Student: How does a nanobody grip a site where oily and aromatic side chains lie among polar amides, which are costly to bury without hydrogen bonds? The target is a killer toxin Kp4 domain-containing protein.

Target sequence: MHYALAISALLSTASALGINCRGSGFCNINNASLNDVLTQAKQLVARGQGDHFWPEHVQIACASGQYGSICAFFQNGASGTTTRAIDLIQGIIDHGCTQCGSIPTNPGNNVDSGELTVNYVQNPCCNGNCYCPV

Starting nanobody: EVQLVESGGGLVQPGGSLTLSCAASGSTSGIYIVAWYRQAPGKKRELVAGIFNDGRTFYMDSVKGRFTISRDNAKNSVYLQMNSLRAEDTAVYYCTALKISTNLPSGIEYWGQGTLVTVSS

Computed backbone of the complex, before any changes:
């Protein structure tokens, strides 16, 4: 019973989507800004880190809200440079997302084949609106 | 793994009360948020209430003042006291737990099977 419901919920919310504004249920009440994440990611380029390579699940940049932080990172097998992440974060914002969202990294518009996500995290890489150490 | 089992759902009259329980078992160390979601037929699942491991609580606006979330660490259980129930509270209620992960920045989310609450005359 538990595993069947969890499988259904996970498949319907995350694994079958193209570009989307979904995330943790805390995204709305936390109310951190996707634009602030983008601003912080751009600071990495200003520091000469545009070509820095970010592995899967390594946080890149963060913004804080009422209950913690949202941060950008690659997942579902994806990775990339800072400049690639910035383009993808801009894509999430251009889609109309404000607090959390995800965008596929590969053709086919399917986040299951790799994504950049901006989402609520358990332990942000840094405090406040900030970019992560390289 | 974490298993979550909800109980306490049932049929209740408008204005009545129910207490939902969520019992957690398995590797429960590292759970940092427990929350209740609900889903009415034909509607999107919505966050109802939650409790952080530090004791902070939150509620959706429509249930503030009527619902209270609490935790009993000795029983490894979280409770949702639902008072002044209305027809619009009719839904399947799901317990969820967010557990820290060394690998996944947003942690691991576990779900129970759900328990049905029906508010009807």
């Amino acid at each position: 019973m538990h595993y069947a419901l969890a499988i259904s919920a996970l498949l319907s919310t995350a694994s079958a989507l193209g570009i989307n504004c979904r995330g943790s249920g805390f995204c709305n009440i936390n109310n951190a800004s996707l634009n602030d994440v983008l601003t912080q990611a751009k600071q990495l380029v200003a520091r000469g880190q545009g070509d820095h390579f970010w592995p899967e699940h390594v946080q890149i940049a963060c913004a804080s809200g009422q209950y913690g932080s949202i941060c950008a990172f690659f997942q579902n097998g994806a990775s990339g440079t800072t400049t690639r992440a910035i383009d993808l974060i801009q894509g999430i914002i251009d889609h109309g997302c404000t607090q959390c969202g995800s965008i596929p990294t590969n053709p086919g518009n399917n986040v299951d084949s790799g994504e950049l996500t901006v989402n609520y995290v358990q332990n942000p890489c840094c405090n406040g609106n900030c970019y992560c150490p390289v | 793994e974490v298993q979550l089992v909800e109980s306490g759902g049932g049929l209740v009259q408008p204005g009545g009360s129910l207490t939902l329980s969520c019992a957690a078992s398995g590797s429960t160390s590292g759970i940092y948020i427990v929350a209740w979601y609900r889903q009415a037929p034909g509607k999107k699942r919505e966050l109802v209430a939650g409790i952080f491991n530090d004791g902070r609580t939150f509620y959706m606006d429509s249930v503030k003042g009527r619902f209270t979330i609490s935790r009993d660490n000795a029983k490894n259980s979280v409770y949702l006291q639902m008072n002044s129930l209305r027809a619009e509270d009719t839904a399947v209620y799901y317990c969820t737990a967010l557990k820290i992960s060394t690998n996944l920045p947003s942690g691991i989310e576990y779900w129970g099977q759900g328990t049905l609450v029906t508010v009807s005359s």

Tutor: All structures and outcomes here are computed, not measured. Numbering is sequential along each chain. Initially, the binder's Ile33, Phe58 and Leu98 surround target Phe26, while its CDR3 loop lies along target His57, Phe73 and Gln122.

Student: The first design is P105M. Binder Pro105, in CDR3, contacts target His57, Phe73 and Val121 and shares a backbone hydrogen bond with Gln122. What happens?

Tutor: It is computed to be unfavorable, so the start remains our incumbent, the best so far. Methionine keeps those contacts and adds target Gln59, but binder Asn103 and Leu104 lose target His57, suggesting a shifted loop.

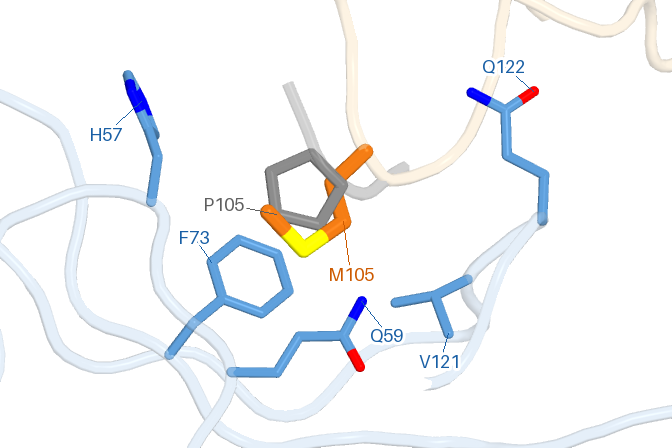
P105M near target His57, Phe73 and Gln122, with the old side chain gray, the new orange and target residues blue. Here and below, any dashes link polar atoms that lie close in one sampled model; the text goes by what most predictions agree on, which may be fewer bonds.

Student: What about F52N with N103H? Phe52 in CDR2 rests against target Tyr67; Asn103 in CDR3 hydrogen-bonds through its backbone to target His57.

Tutor: The pair is computed to be strongly unfavorable. His103 keeps that bond, but Asn52 only grazes target Phe26. Lost aromatic packing is a plausible cause, though neither mutation is isolated.

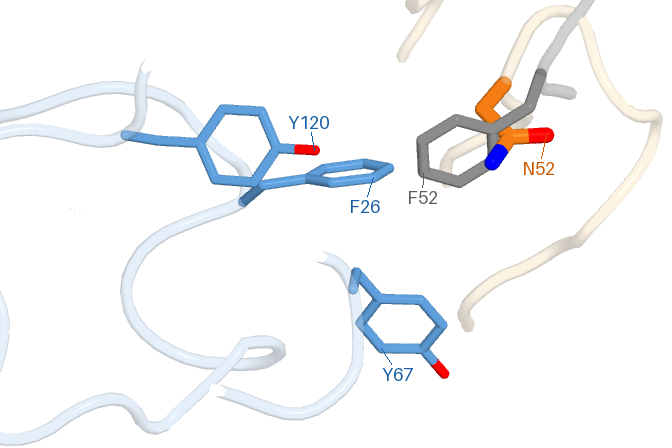
F52N near target Phe26, Tyr67 and Tyr120.

Student: And L104F with P105A, where both original residues touch target His57?

Tutor: This is computed to be strongly unfavorable, and no reliable binding arrangement emerges. There are no contacts to explain why.

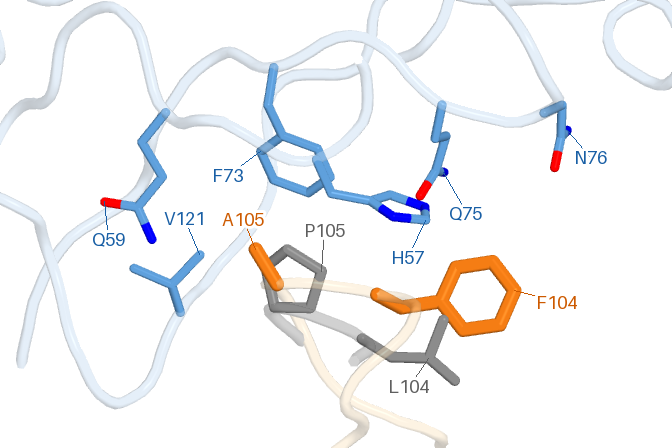
L104F and P105A near target His57, Phe73 and Val121.

Student: Does N53S matter? This CDR2 asparagine has no consistent target contact.

Tutor: It is computed to be neutral. Serine finds no partner either, and the incumbent stays.

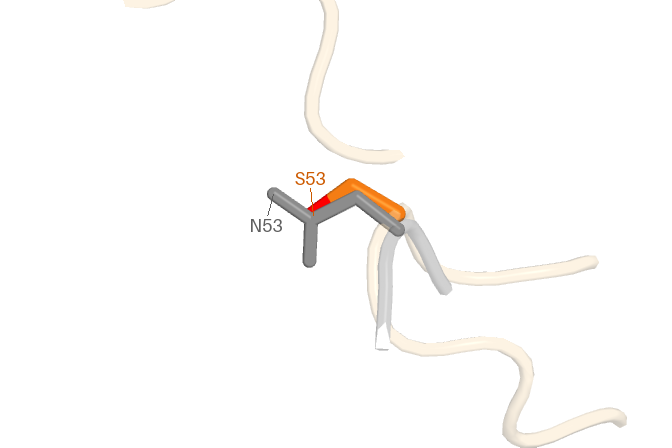
N53S, with no target residue close enough to draw.

Student: S101F changes a CDR3 serine whose backbone hydrogen-bonds to target Gln122. How does it fare?

Tutor: The computed effect is neutral, and it isn't kept. That bond goes, along with several CDR3 contacts, while binder Glu109 gains a hydrogen bond to target Ser24, perhaps compensating.

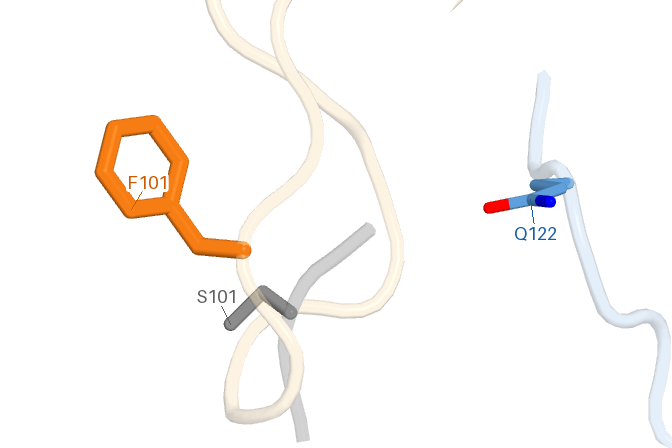
S101F near target Gln122.

Student: What of L104I with G107A? In CDR3, Leu104 leans on target His57 and Gly107 brushes target Gln122.

Tutor: Together they are computed to be unfavorable. Ile104 retains its contact, but binder Ser101, Pro105 and Ser106 lose hydrogen bonds. Either mutation might distort the loop.

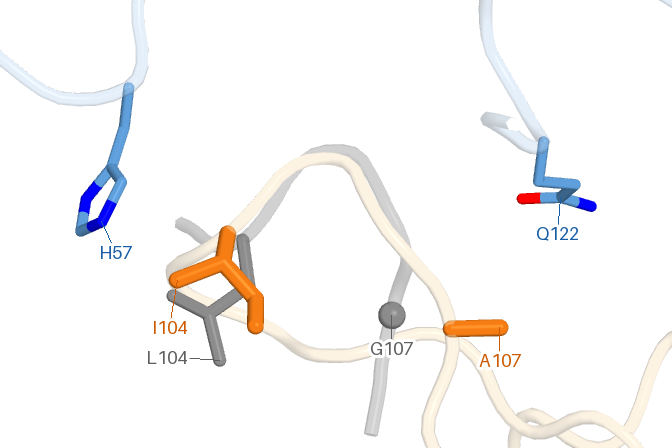
L104I and G107A near target His57 and Gln122.

Student: And I33L with P105Y? Ile33 in CDR1 touches target Phe26, and Pro105 nestles among target His57, Phe73 and Val121.

Tutor: That design is computed to be strongly unfavorable, with no dependable placement on the target. Tyrosine may be too bulky there, but I33L could contribute.

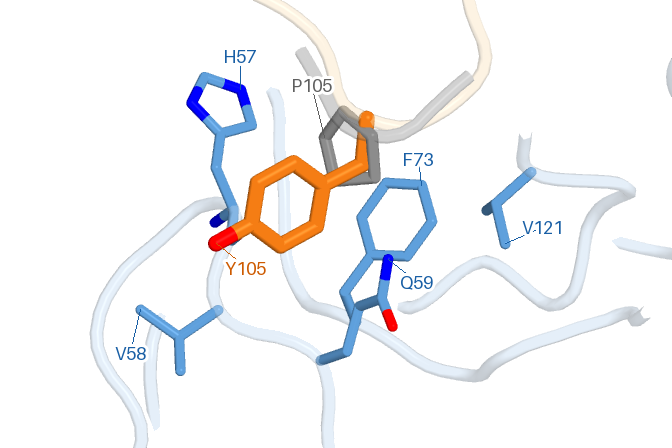
P105Y near target His57, Phe73 and Val121.

Student: T57L replaces a CDR2 threonine with no lasting target contact. What follows?

Tutor: It is computed to be favorable and becomes the incumbent. Leu57 skims target Tyr67, and framework Leu47 gains contact with target Phe26. The oilier side chain may help this face settle against the aromatic patch, though such light contact explains little.

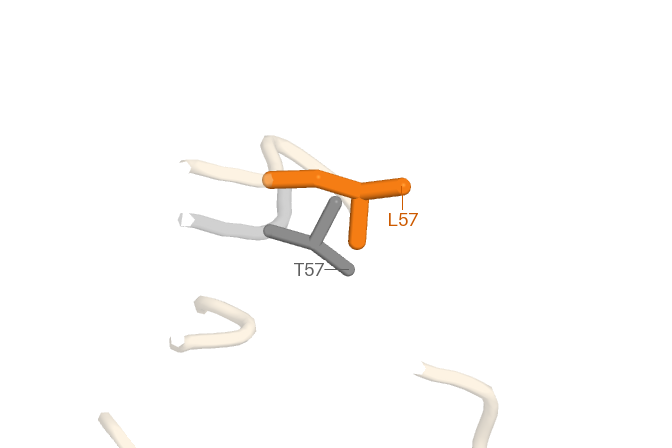
T57L, with no target residue close enough to draw.

Student: On that background, what about I100S with I108V? In CDR3, Ile100 lies against target Gln122, while Ile108 has no regular partner.

Tutor: They are computed to be neutral and are not carried forward. Ser100 scarcely reaches target Gln122, binder Ser101 loses its bond there, and Val108 stays unengaged. Those lost contacts seem dispensable.

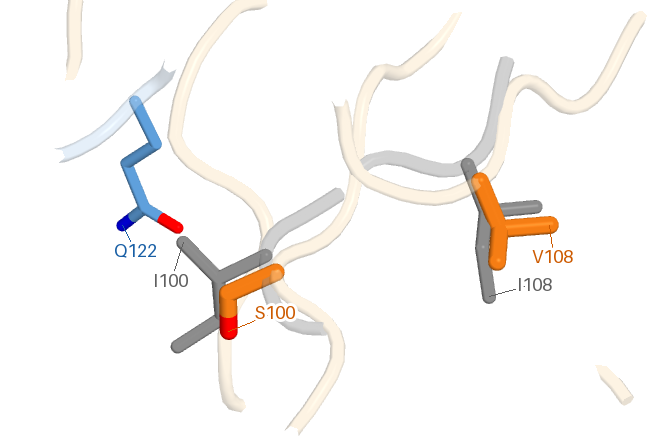
I100S and I108V near target Gln122.

Student: And S101P with P105G? Both original residues bond to target Gln122 through their backbones.

Tutor: The result is computed to be strongly unfavorable, without a trustworthy complex. Proline restricts a backbone and glycine loosens it, so the loop may lose its shape.

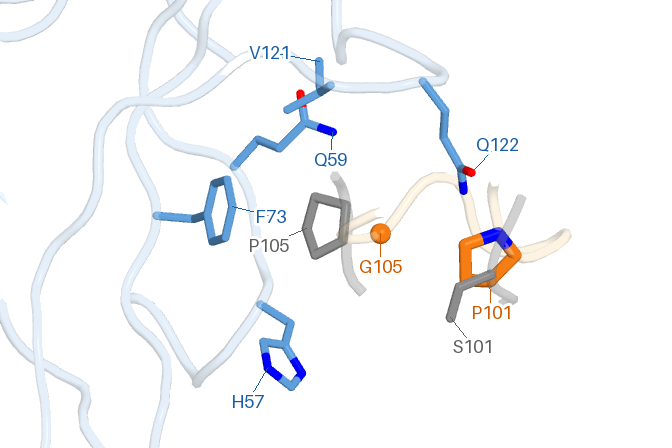
S101P and P105G overlaid on the earlier design's pose, near target His57, Phe73 and Gln122.

Student: What about F52W with I100S? Binder Phe52 now contacts target Phe26 and Tyr67, and Ile100 still meets target Gln122.

Tutor: Computed to be favorable, this pair becomes the incumbent. Trp52 keeps both aromatic contacts and hydrogen-bonds to target Tyr120, while binder Arg56 bonds to the backbone of target Tyr67. Ser100 makes only faint contact, and binder Tyr37 and Ser101 lose hydrogen bonds. Tryptophan's ring NH plausibly helps, although F52W never appears alone.

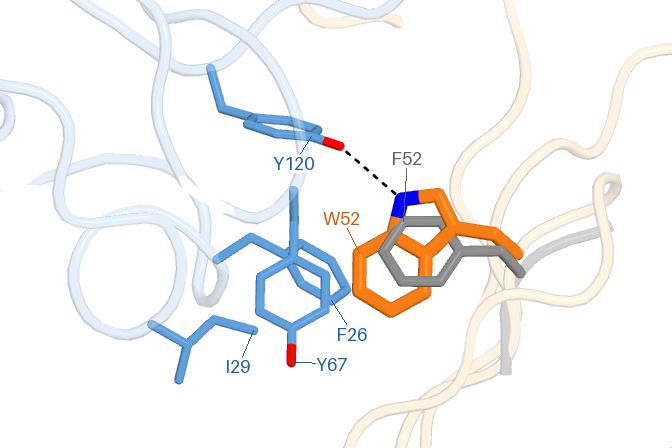
F52W near target Phe26, Ile29, Tyr67 and Tyr120.

Student: How does L104S fare, replacing the leucine against target His57?

Tutor: It is computed to be neutral, so leucine stays. Ser104 only brushes target His57 and Gln75, but a new hydrogen bond from binder Ser100 to target Gln122 may offset the reduced packing.

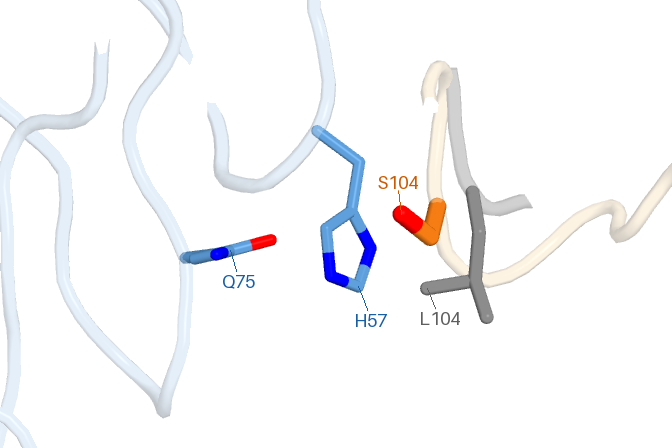
L104S near target His57 and Gln75.

Student: And N103D with P105L? Both original residues engage target His57, and the proline also meets target Gln59, Phe73, Val121 and Gln122.

Tutor: This combination is computed to be strongly unfavorable. Asp103 keeps its backbone bond, but Leu105 loses target Val121 and Gln122, and binder Tyr37 and Leu104 lose packing. Proline's ring probably shapes the loop, though the new charge could also matter.

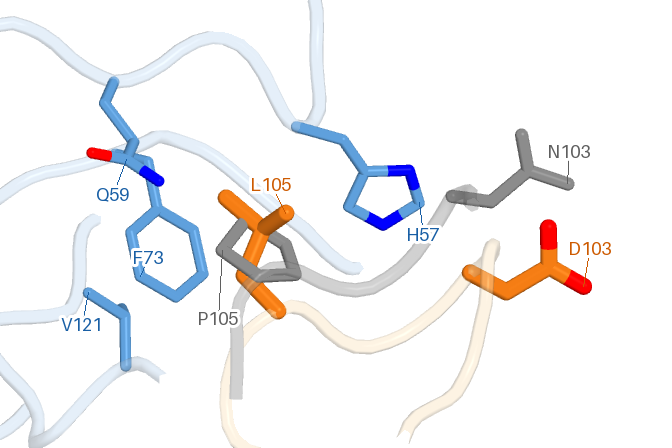
N103D and P105L near target His57, Gln59, Phe73 and Val121.

Student: What does S106H do? Ser106 in CDR3 hydrogen-bonds to target Asn119 and the backbone of target Tyr120.

Tutor: The mutation is computed to be unfavorable. Histidine loses both bonds and only grazes target Phe73 and its neighbors, apparently offering too little in exchange.

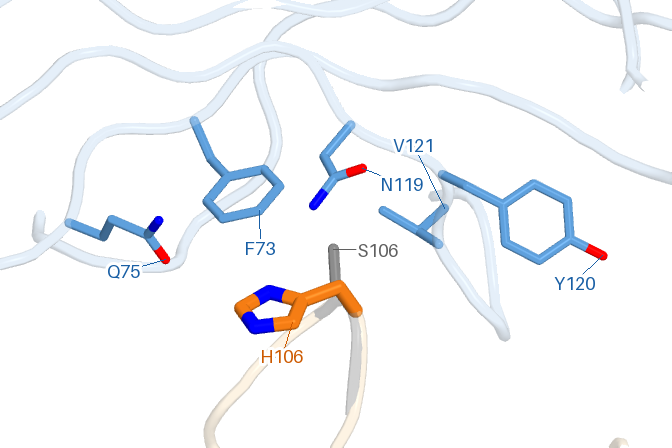
S106H near target Phe73, Asn119 and Tyr120.

Student: And S100I with S106L? Binder Ser100 lightly touches target Gln122, and Ser106 makes those same hydrogen bonds.

Tutor: They are computed to be favorable, giving a new incumbent. Restored Ile100 presses against target Gln122, and Leu106 against target Phe73 and Asn119. Binder Ala35 gains contact with target Phe26, as do Arg56 and Leu57 with target Tyr67. Leucine's packing may repay the lost bonds where histidine's cannot, but the credit belongs to the pair.

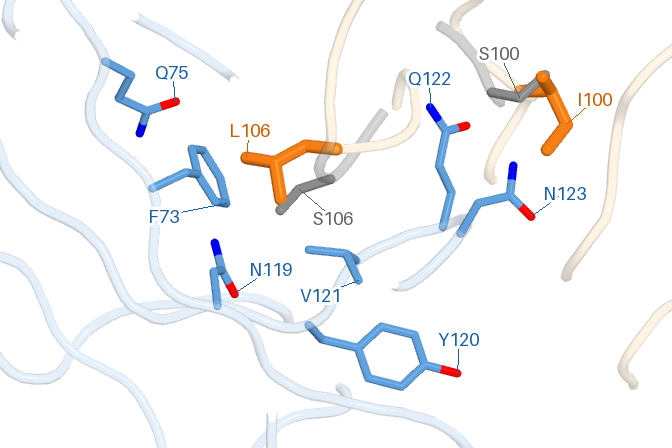
S100I and S106L near target Phe73, Asn119 and Gln122.

Student: What about G107T, at the glycine that skims target Gln122?

Tutor: It is computed to be strongly unfavorable, and no convincing bound structure results. Given the earlier design containing alanine here, the loop may need glycine's small size or backbone freedom.

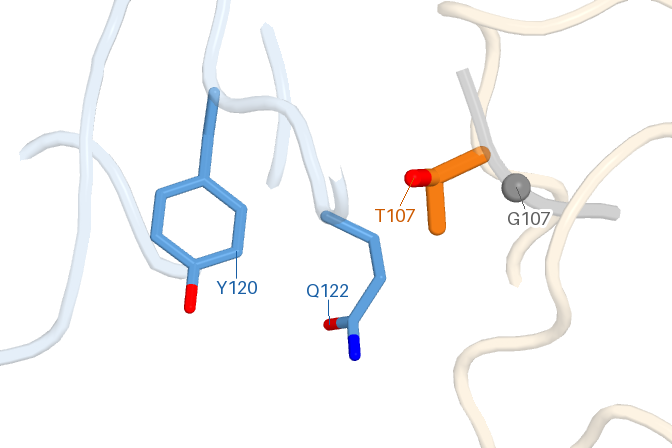
G107T near target Tyr120 and Gln122.

Student: Which design is best overall?

Tutor: The one carrying F52W, T57L and S106L, with Ile100 restored. It is computed to be far more favorable than the start, with a confidently predicted interface.

Its sequence: EVQLVESGGGLVQPGGSLTLSCAASGSTSGIYIVAWYRQAPGKKRELVAGIWNDGRLFYMDSVKGRFTISRDNAKNSVYLQMNSLRAEDTAVYYCTALKISTNLPLGIEYWGQGTLVTVSS

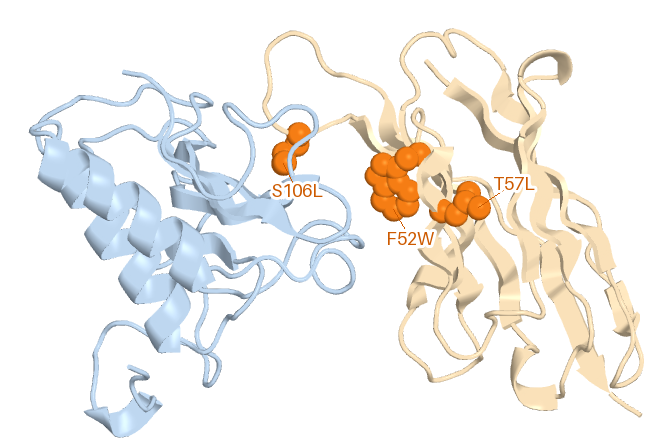
The final complex, with the target pale blue, the binder pale orange and side chains that differ from the start as orange spheres.

Student: So what does this target want from a binder?

Tutor: The predictions favor hydrophobic cover for target Phe26, Ile29 and Tyr67, supplied by binder Ile33, Leu47, Phe58 and Leu98, with leucine at 57. Position 52 seems to suit a large aromatic that can also hydrogen-bond to target Tyr120.

In CDR3, they favor Pro105, pairing its backbone with target Gln122, and Leu106 against target Phe73, alongside Ile100. Binder positions 53, 101 and 104 each tolerate the single mutation tried. They argue against histidine at 106, probably against a small polar residue at 52, and most consistently against replacing Pro105 or Gly107.